Mutational series of a minibinder against a putative pterin-4-alpha-carbinolamine dehydratase

The starting design was a 90-residue minibinder modelled against a putative pterin-4-alpha-carbinolamine dehydratase from Kangiella, which it met with one strand and two helices. All structures and changes in binding were computed, and none was measured experimentally.

Target sequence: MEQLASVQLSKQECVHNDDSKKPLGDDTRDTLLKEQLPEWNYDADKGEVSRKFKFKNYYHTMAFVNAVAWIANKQAHHPDLEVSYGHCLVRYTTHDAGNSLCLNDLICAAHIDALDNNGSFGPNFQD

Starting binder sequence: DVVVDFGGMRVIFDNLENVKKIAMFAMRLLQERYQEEAKGKSEEEKQKIRERFVKIDDLWNLYYLELSDAGIKVSEEEAEALIDKLIKEN

In silico complex, binder last:
């Protein structure tokens, strides 16, 4: 755990074995959140991290949702999403660990933070 | 609200029918207003009109997002009135 915590989360891949379903210890969790995921909110009662992403229009919002789907499928670890016109709330927890926060949750959150959302989407106005 | 399963990813769309309706309405309306203004113009003039309409689209989305965040539903008639005001003012 500490050796994995010293490596940038966005450079790691989700692992699916018995150890990946063990909840993070409090010190490791808090250190990773503070140092690598400062914009994510941790809810101790739900064992969940979340971040609300805001976009200027519906086209950017849906492009982001598709990118998250790609990451979730590649990592074989899936969030819950709440999507509106210009927001996407991403929520991660590990259900098989009794709805507790595990390393894979933070790995996927870090991959999502690394997405390049600087594309330009919207109407181009044609004659 | 609509819930969709994307192969293990659970997605809840907030107010999807209204959002889809207003997003499509606004896009069609802005395109129509561009075409009305651009009719008979030179390519140089059309490019300036396009740049202005990109700004108007950005302003429309800013206002709509504030209303949506406040839980205020917007009808097509209300969206048209706001867009036409933005066109007049910009």
């Amino acid at each position: 755990m500490e050796q994995l915590a010293s490596v940038q989360l966005s450079k790691q891949e989700c692992v699916h074995n018995d150890d990946s379903k063990k909840p993070l210890g409090d010190d490791t969790r808090d250190t990773l959140l503070k140092e690598q995921l400062p914009e994510w909110n941790y809810d101790a009662d739900k064992g969940e991290v979340s971040r609300k992403f805001k976009f200027k229009n519906y086209y950017h919002t849906m492009a982001f949702v598709n990118a998250v789907a790609w990451i979730a499928n590649k990592q074989a670890h899936h969030p819950d999403l709440e999507v509106s016109y210009g927001h996407c709330l991403v929520r991660y927890t590990t259900h098989d660990a009794g709805n507790s926060l595990c390393l894979n949750d933070l790995i996927c959150a870090a991959h999502i933070d690394a997405l390049d959302n600087n594309g330009s989407f919207g109407p181009n106005f044609q004659d | 609200d609509v819930v969709v399963d994307f192969g293990g990813m659970r997605v809840i769309f907030d107010n999807l029918e209204n959002v889809k309706k207003i997003a499509m309405f606004a896009m069609r309306l802005l395109q129509e207003r561009y075409q009305e203004e651009a009719k008979g113009k030179s390519e140089e003039e059309k490019q300036k009109i396009r740049e202005r309409f990109v700004k108007i689209d950005d302003l429309w989305n800013l206002y709509y997002l504030e209303l949506s965040d406040a839980g205020i539903k917007v009808s097509e008639e209300e969206a048209e009135a706001l867009i036409d005001k933005l066109i007049k003012e910009n």

The binder's second strand paired with a target strand, with backbone hydrogen bonds from Arg10, Ile12 and the adjoining Asp14 to target Leu81 and Val83. Binder Met9, Val11 and Phe13 added hydrophobic packing alongside. The two helices gathered around the target's C-terminal loop, chiefly Phe125 and Asp127, and the second continued past target Lys56, Tyr85 and His87. Each variant was made from the best design so far, the incumbent, and compared with it. All mutations were in the binder.

(1) Asp14Lys reversed the charge of a loop residue that lay against target Ser84 and shared a backbone hydrogen bond with target Val83. The variant ranked higher and became the incumbent. Lysine kept both contacts and also packed against Val83. Its longer aliphatic stem may have supplied the gain, as may the removal of a negative charge near target Glu82.

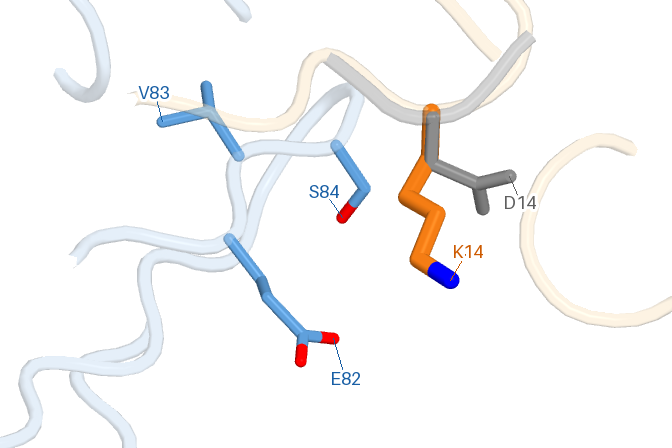
Asp14Lys beside target Glu82, Val83 and Ser84, with the old side chain in gray, the new one in orange and target residues in blue. Dashes in these pictures mark polar contacts in a single prediction; only those that persist from model to model count as bonds in the text.

(2) Asp69Asn put an amide in place of the second-helix carboxylate that hydrogen-bonded to target His87. The mutation was predicted to diminish binding sharply and was dropped. The variant could not be placed reliably on the target, leaving no contacts to interpret. Since the two side chains are nearly the same size, the charge or hydrogen-bond acceptor strength of aspartate probably mattered.

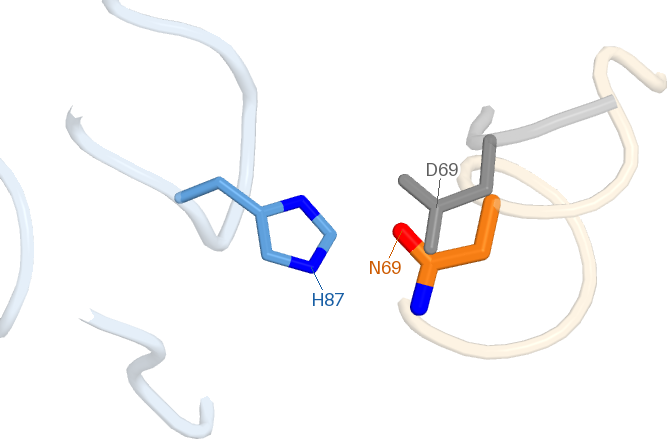
Asp69Asn and target His87.

(3) Binder Asn61, also in the second helix, rested on target Asn57 and hydrogen-bonded to target Tyr85. With Asn61Phe, the design ranked far lower, and the incumbent stood. No dependable binding mode emerged. A phenyl ring cannot make that hydrogen bond and may also have been too large for the site.

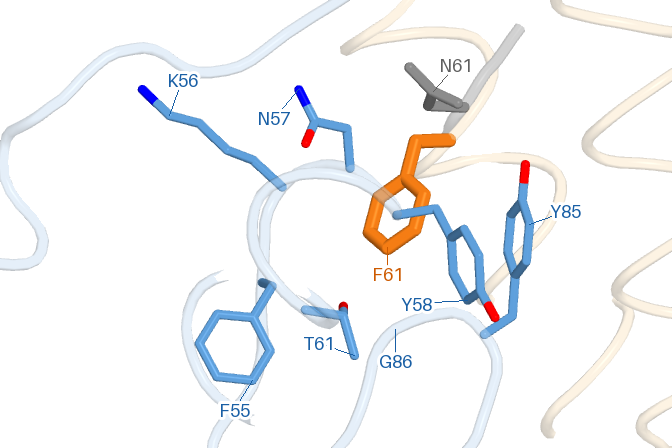
Asn61Phe among target residues including Lys56, Asn57, Tyr58 and Tyr85.

(4) Met27Leu altered a first-helix residue that leaned on target Tyr59. It was predicted to destabilize the complex severely and was not kept. The binder's placement became uncertain. One possible reason is that flexible, unbranched methionine fitted against the aromatic ring in a way that branched leucine could not, despite their similar hydrophobicity.

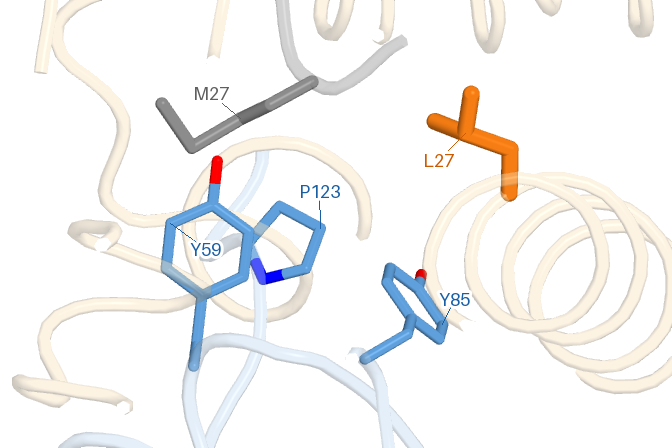
Met27Leu, superimposed on the earlier design's pose, with target Tyr59, Tyr85 and Pro123.

(5) Arg10Glu and Phe13Tyr were combined in the pairing strand, where Arg10 bonded through its backbone to target Leu81 and Phe13 contacted target Met62 and Val83. The pair ranked lower and was set aside. Those contacts survived, but Glu10, while making a backbone hydrogen bond to target Asp80, brought a like charge close to it. Binder Ala23 also lost its backbone hydrogen bond to target Tyr59. Charge repulsion or a hydroxyl in a nonpolar site could each have been responsible.

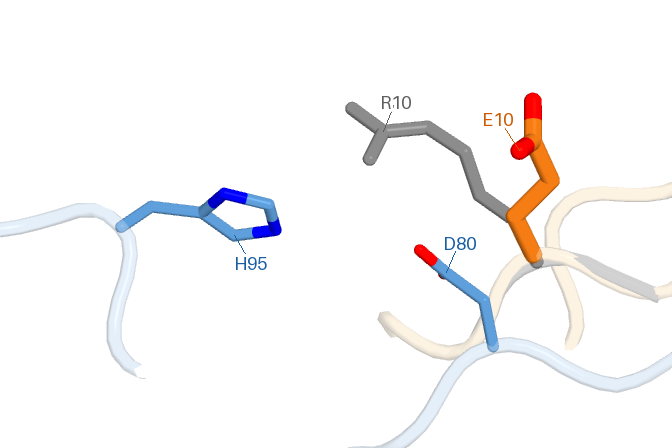
Arg10Glu with target Asp80 and His95.

(6) Phe6Tyr changed a first-strand residue with no consistent target contact, and Val54Lys a second-helix residue that touched target Phe125. Together they were predicted to boost binding, and both were carried forward. Tyr6 lay against target Val65 and Asn66 and hydrogen-bonded to the latter, while Lys54 still touched Phe125. Binder Gly7 gained a backbone hydrogen bond to target Asn73 and binder Met9 reached target Val68, although the bond from binder Ala23 to target Tyr59 was lost. The new hold on the target helix was a plausible cause, but neither mutation was tested alone.

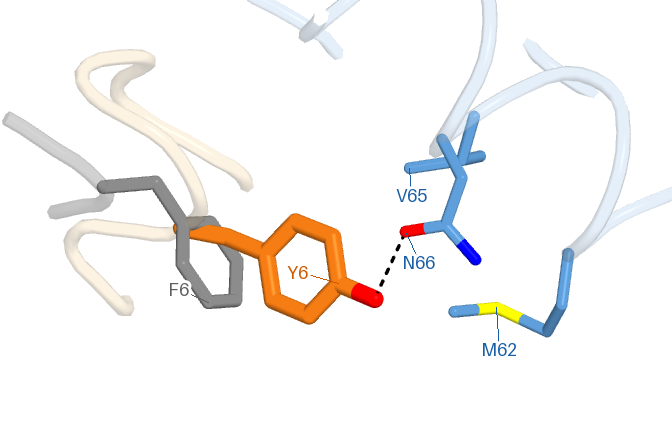
Phe6Tyr with target Met62, Val65 and Asn66.

(7) Phe13Ile removed the aromatic ring that sat against target Met62 and Val83. This variant ranked far below the incumbent and was discarded. Ile13 only grazed Val83 and no longer reached Met62, and several contacts elsewhere shifted. Although isoleucine is hydrophobic and suits strands, it was apparently too short to fill this space.

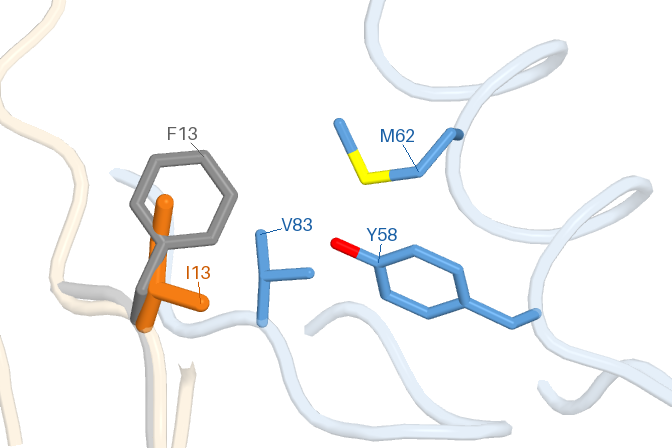
Phe13Ile with target Tyr58, Met62 and Val83.

(8) Tyr64Leu and Asp69Glu were made together in the second helix, where Tyr64 packed against target Tyr85 and Asp69 hydrogen-bonded to target His87. The combination was expected to hurt badly and was not adopted. Both new residues kept these partners, but binder Val19 lost target Tyr58, binder Leu16 gained it, and binder Lys14 shifted its packing to target Glu82. The local contacts did not explain so large a drop. A longer acid or the missing ring may have changed how the binder was seated.

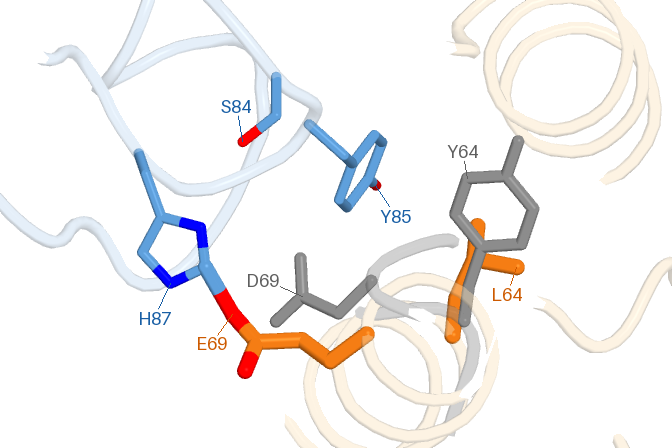
Asp69Glu and Tyr64Leu with target Ser84, Tyr85 and His87.

(9) Leu16Phe, at a first-helix position that brushed target Tyr58, was paired with Asn61Phe, at the position contacting target Asn57 and Tyr85. Predicted binding was greatly diminished, so the incumbent remained. The complex could not be modelled with confidence. Asn61Phe had done the same alone and was probably sufficient here, leaving the effect of Leu16Phe unknown.

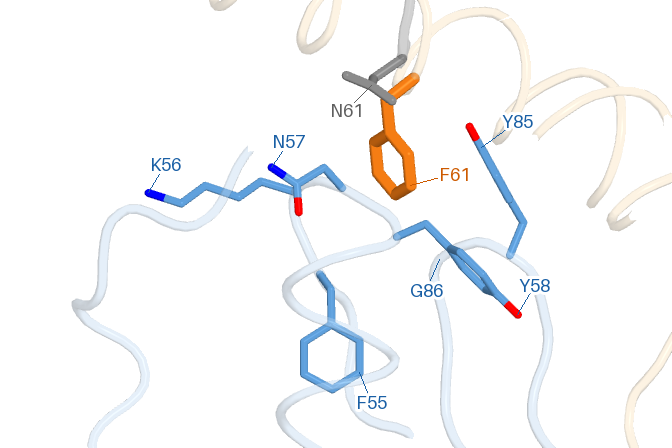
Asn61Phe in the double variant, with target residues including Lys56, Asn57, Tyr58 and Tyr85.

(10) Gln31His replaced a first-helix residue that lay along target Phe125 and Gln126 and hydrogen-bonded to the backbone of the latter. The ranking was essentially unchanged, and glutamine was retained. His31 made only glancing contact with those residues, and binder Gln35 and Arg50 lost their links to target Asp127. Binder Asp57 and Leu65 gained packing on target Phe125 and Gly86, respectively. Either the lost contacts contributed little or the gains offset them.

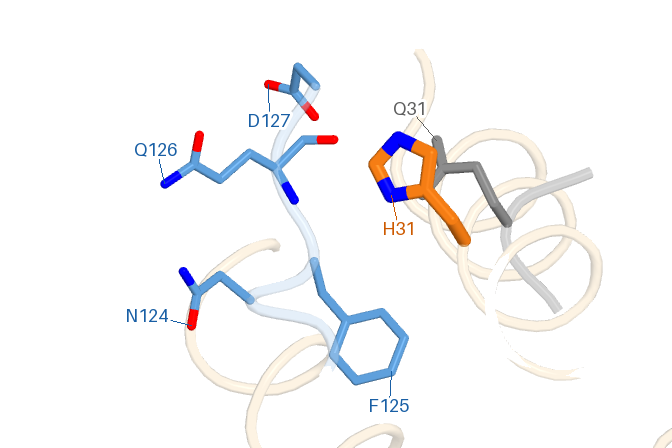
Gln31His with target Asn124, Phe125, Gln126 and Asp127.

(11) Glu17Lys and Gln35Lys added positive charge to the first helix. Glu17 had no persistent partner on the target, whereas Gln35 touched target Asp127 and hydrogen-bonded to the backbone there and at target Gln126. The variant ranked about level with the incumbent and did not replace it. Lys35 kept only the packing, and the salt bridge from binder Arg50 to Asp127 disappeared amid other rearrangements. This again suggested that some polar links to the target's terminus were dispensable.

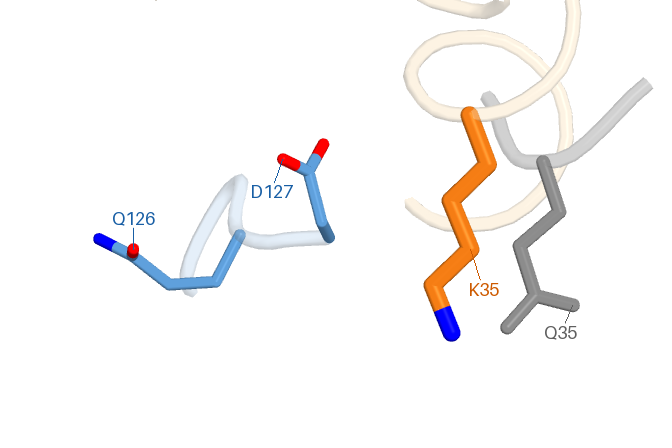
Gln35Lys with target Gln126 and Asp127.

(12) Phe13Asn introduced a small polar side chain where the ring had met target Met62 and Val83. A large destabilization of the complex was predicted, and phenylalanine stayed. Asn13 scarcely reached Val83, and neighboring binder Lys14 lost its packing on target Val83 and Ser84. Taken with Phe13Ile, this implied that the site needed a large nonpolar side chain.

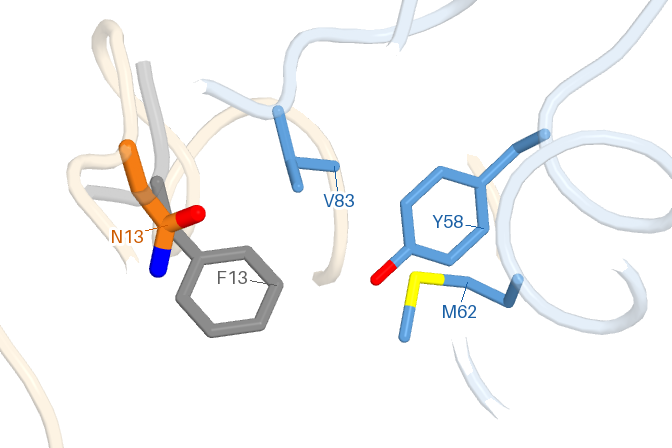
Phe13Asn with target Tyr58, Met62 and Val83.

(13) Arg50Tyr and Leu65Tyr placed two aromatic rings on the second helix. Arg50 had formed a salt bridge with target Asp127 and a hydrogen bond to the backbone of target Phe125, while Leu65 touched target Tyr85. The pair was expected neither to help nor to hurt appreciably and was left out. Tyr50 packed against Phe125, and Tyr65 contacted target Gly86 and His87, hydrogen-bonding to the histidine. Binder Gln31, Tyr34 and Gln35 lost hydrogen bonds to the target's terminal loop, so gains and losses may have cancelled.

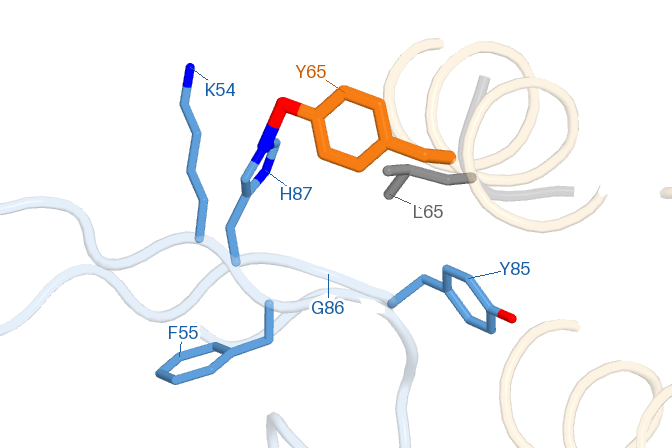
Leu65Tyr with target Lys54, Phe55, Tyr85, Gly86 and His87.

(14) Ser68Tyr enlarged a binder residue that made only marginal contact with target Tyr85. It ranked lower and was rejected. Tyr68 did pack against target Ser84 and Tyr85, so the contacts alone did not account for the result. Accommodating the ring may have cost more than the added surface returned.

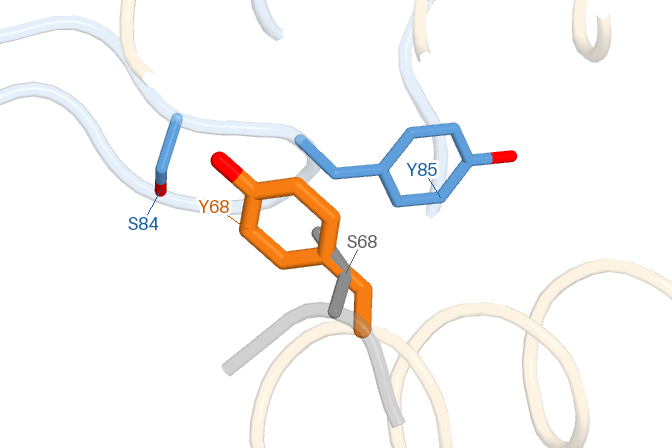
Ser68Tyr with target Ser84 and Tyr85.

(15) Ile12Lys was combined with Ala23Gly. Ile12 paired with target Leu81 and Val83 and rested on target Glu82, while Ala23, in the first helix, contacted target Tyr58. The mutations were predicted to diminish binding, and neither was kept. Lys12 preserved the strand contacts without forming a salt bridge to Glu82, and Gly23 made no lasting contact. Losing the alanine methyl group could have been costly, as could the weaker preference of glycine for helices or of lysine for strands.

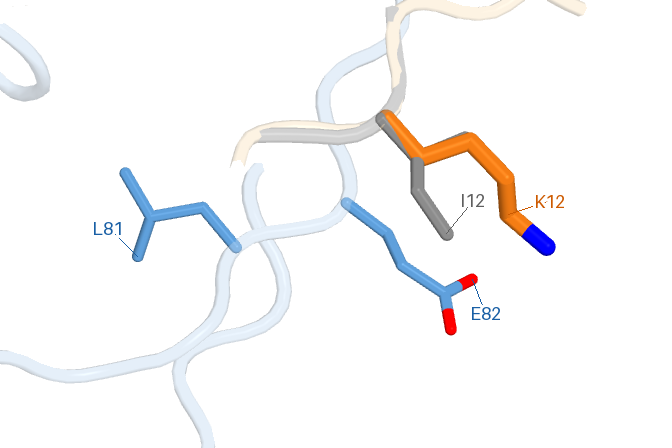
Ile12Lys with target Leu81 and Glu82.

(16) Val11Met changed a strand residue seated on target Leu81 and Val83, and Lys46Arg a second-helix residue salt-bridged to target Asp127. This variant was expected to hurt binding, leaving the incumbent in place. Arg46 maintained the salt bridge, but Met11 lost Val83, and binder Tyr6 lost its contacts with target Val65 and Asn66. The longer methionine may have displaced Tyr6, although the two mutations were not separated.

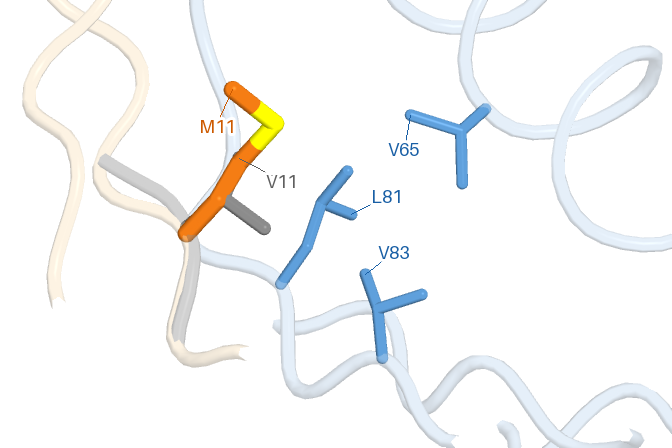
Val11Met with target Val65, Leu81 and Val83.

(17) Leu65Ser shortened the second-helix side chain that lay against target Tyr85. The mutation was predicted to stabilize the complex and was adopted. Ser65 only skimmed target Tyr85, Gly86 and His87, but binder Asn61 gained packing on target Lys56. Hydrogen bonds also formed from the backbone of binder Ala23 to target Tyr59 and from binder Gln31 to the backbone of target Phe125. Removing leucine may have let the helices settle differently. Simple crowding was a doubtful explanation, since tyrosine had been tolerated here alongside Arg50Tyr.

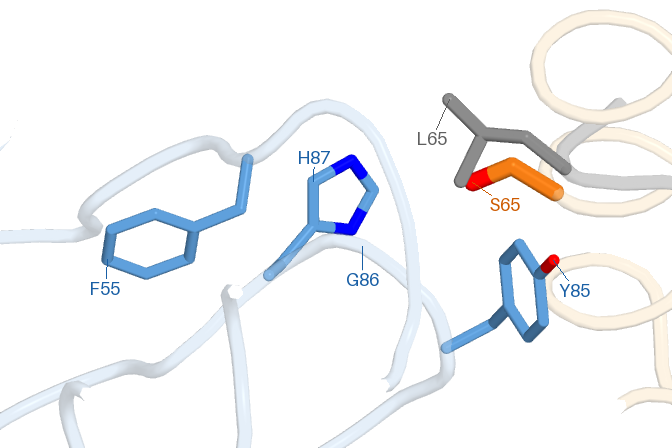
Leu65Ser with target Phe55, Tyr85, Gly86 and His87.

Variant 17 was the best design overall. It carried Phe6Tyr, Asp14Lys, Val54Lys and Leu65Ser, ranked far higher than the start and had a confidently predicted interface.

Final binder sequence: DVVVDYGGMRVIFKNLENVKKIAMFAMRLLQERYQEEAKGKSEEEKQKIRERFKKIDDLWNLYYSELSDAGIKVSEEEAEALIDKLIKEN

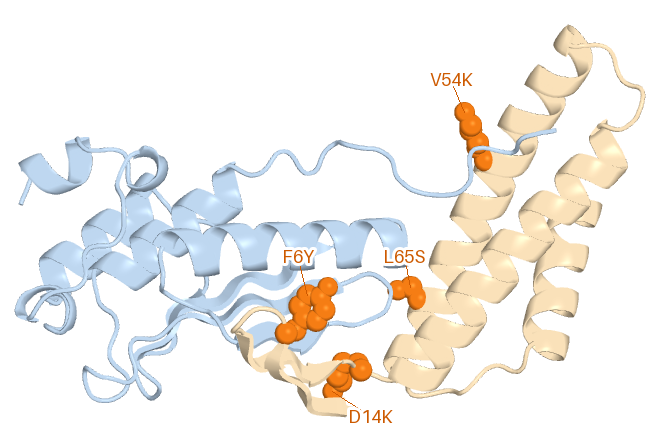
The final complex, with the target in pale blue, the binder in pale orange and the side chains that differ from the start as orange spheres.

The predictions favored a binder strand paired with target Leu81 and Val83 and supported by well-fitted hydrophobic side chains: Met9, a compact Val11 and especially the ring of Phe13. At the strand's end, binder position 14 favored lysine over aspartate. The binder helices were best served by flexible Met27 against target Tyr59, the amide of Asn61 bonded to target Tyr85 and the short carboxylate of Asp69 bonded to target His87. Binder Tyr6, bonded to target Asn66, was favored together with Lys54, and serine was preferred to leucine at binder position 65. Packing around target Phe125 persisted in the final model, whereas several polar contacts to the target's last two residues appeared expendable.

The predictions argued against smaller side chains at binder position 13, aromatic rings at 61 or 68, and even the conservative mutations Met27Leu and Asp69Asn. With less certainty, because the evidence came from paired mutations, they also disfavored an acid at binder position 10 beside target Asp80, a longer side chain at 11, glycine at 23 and loss of the ring at 64.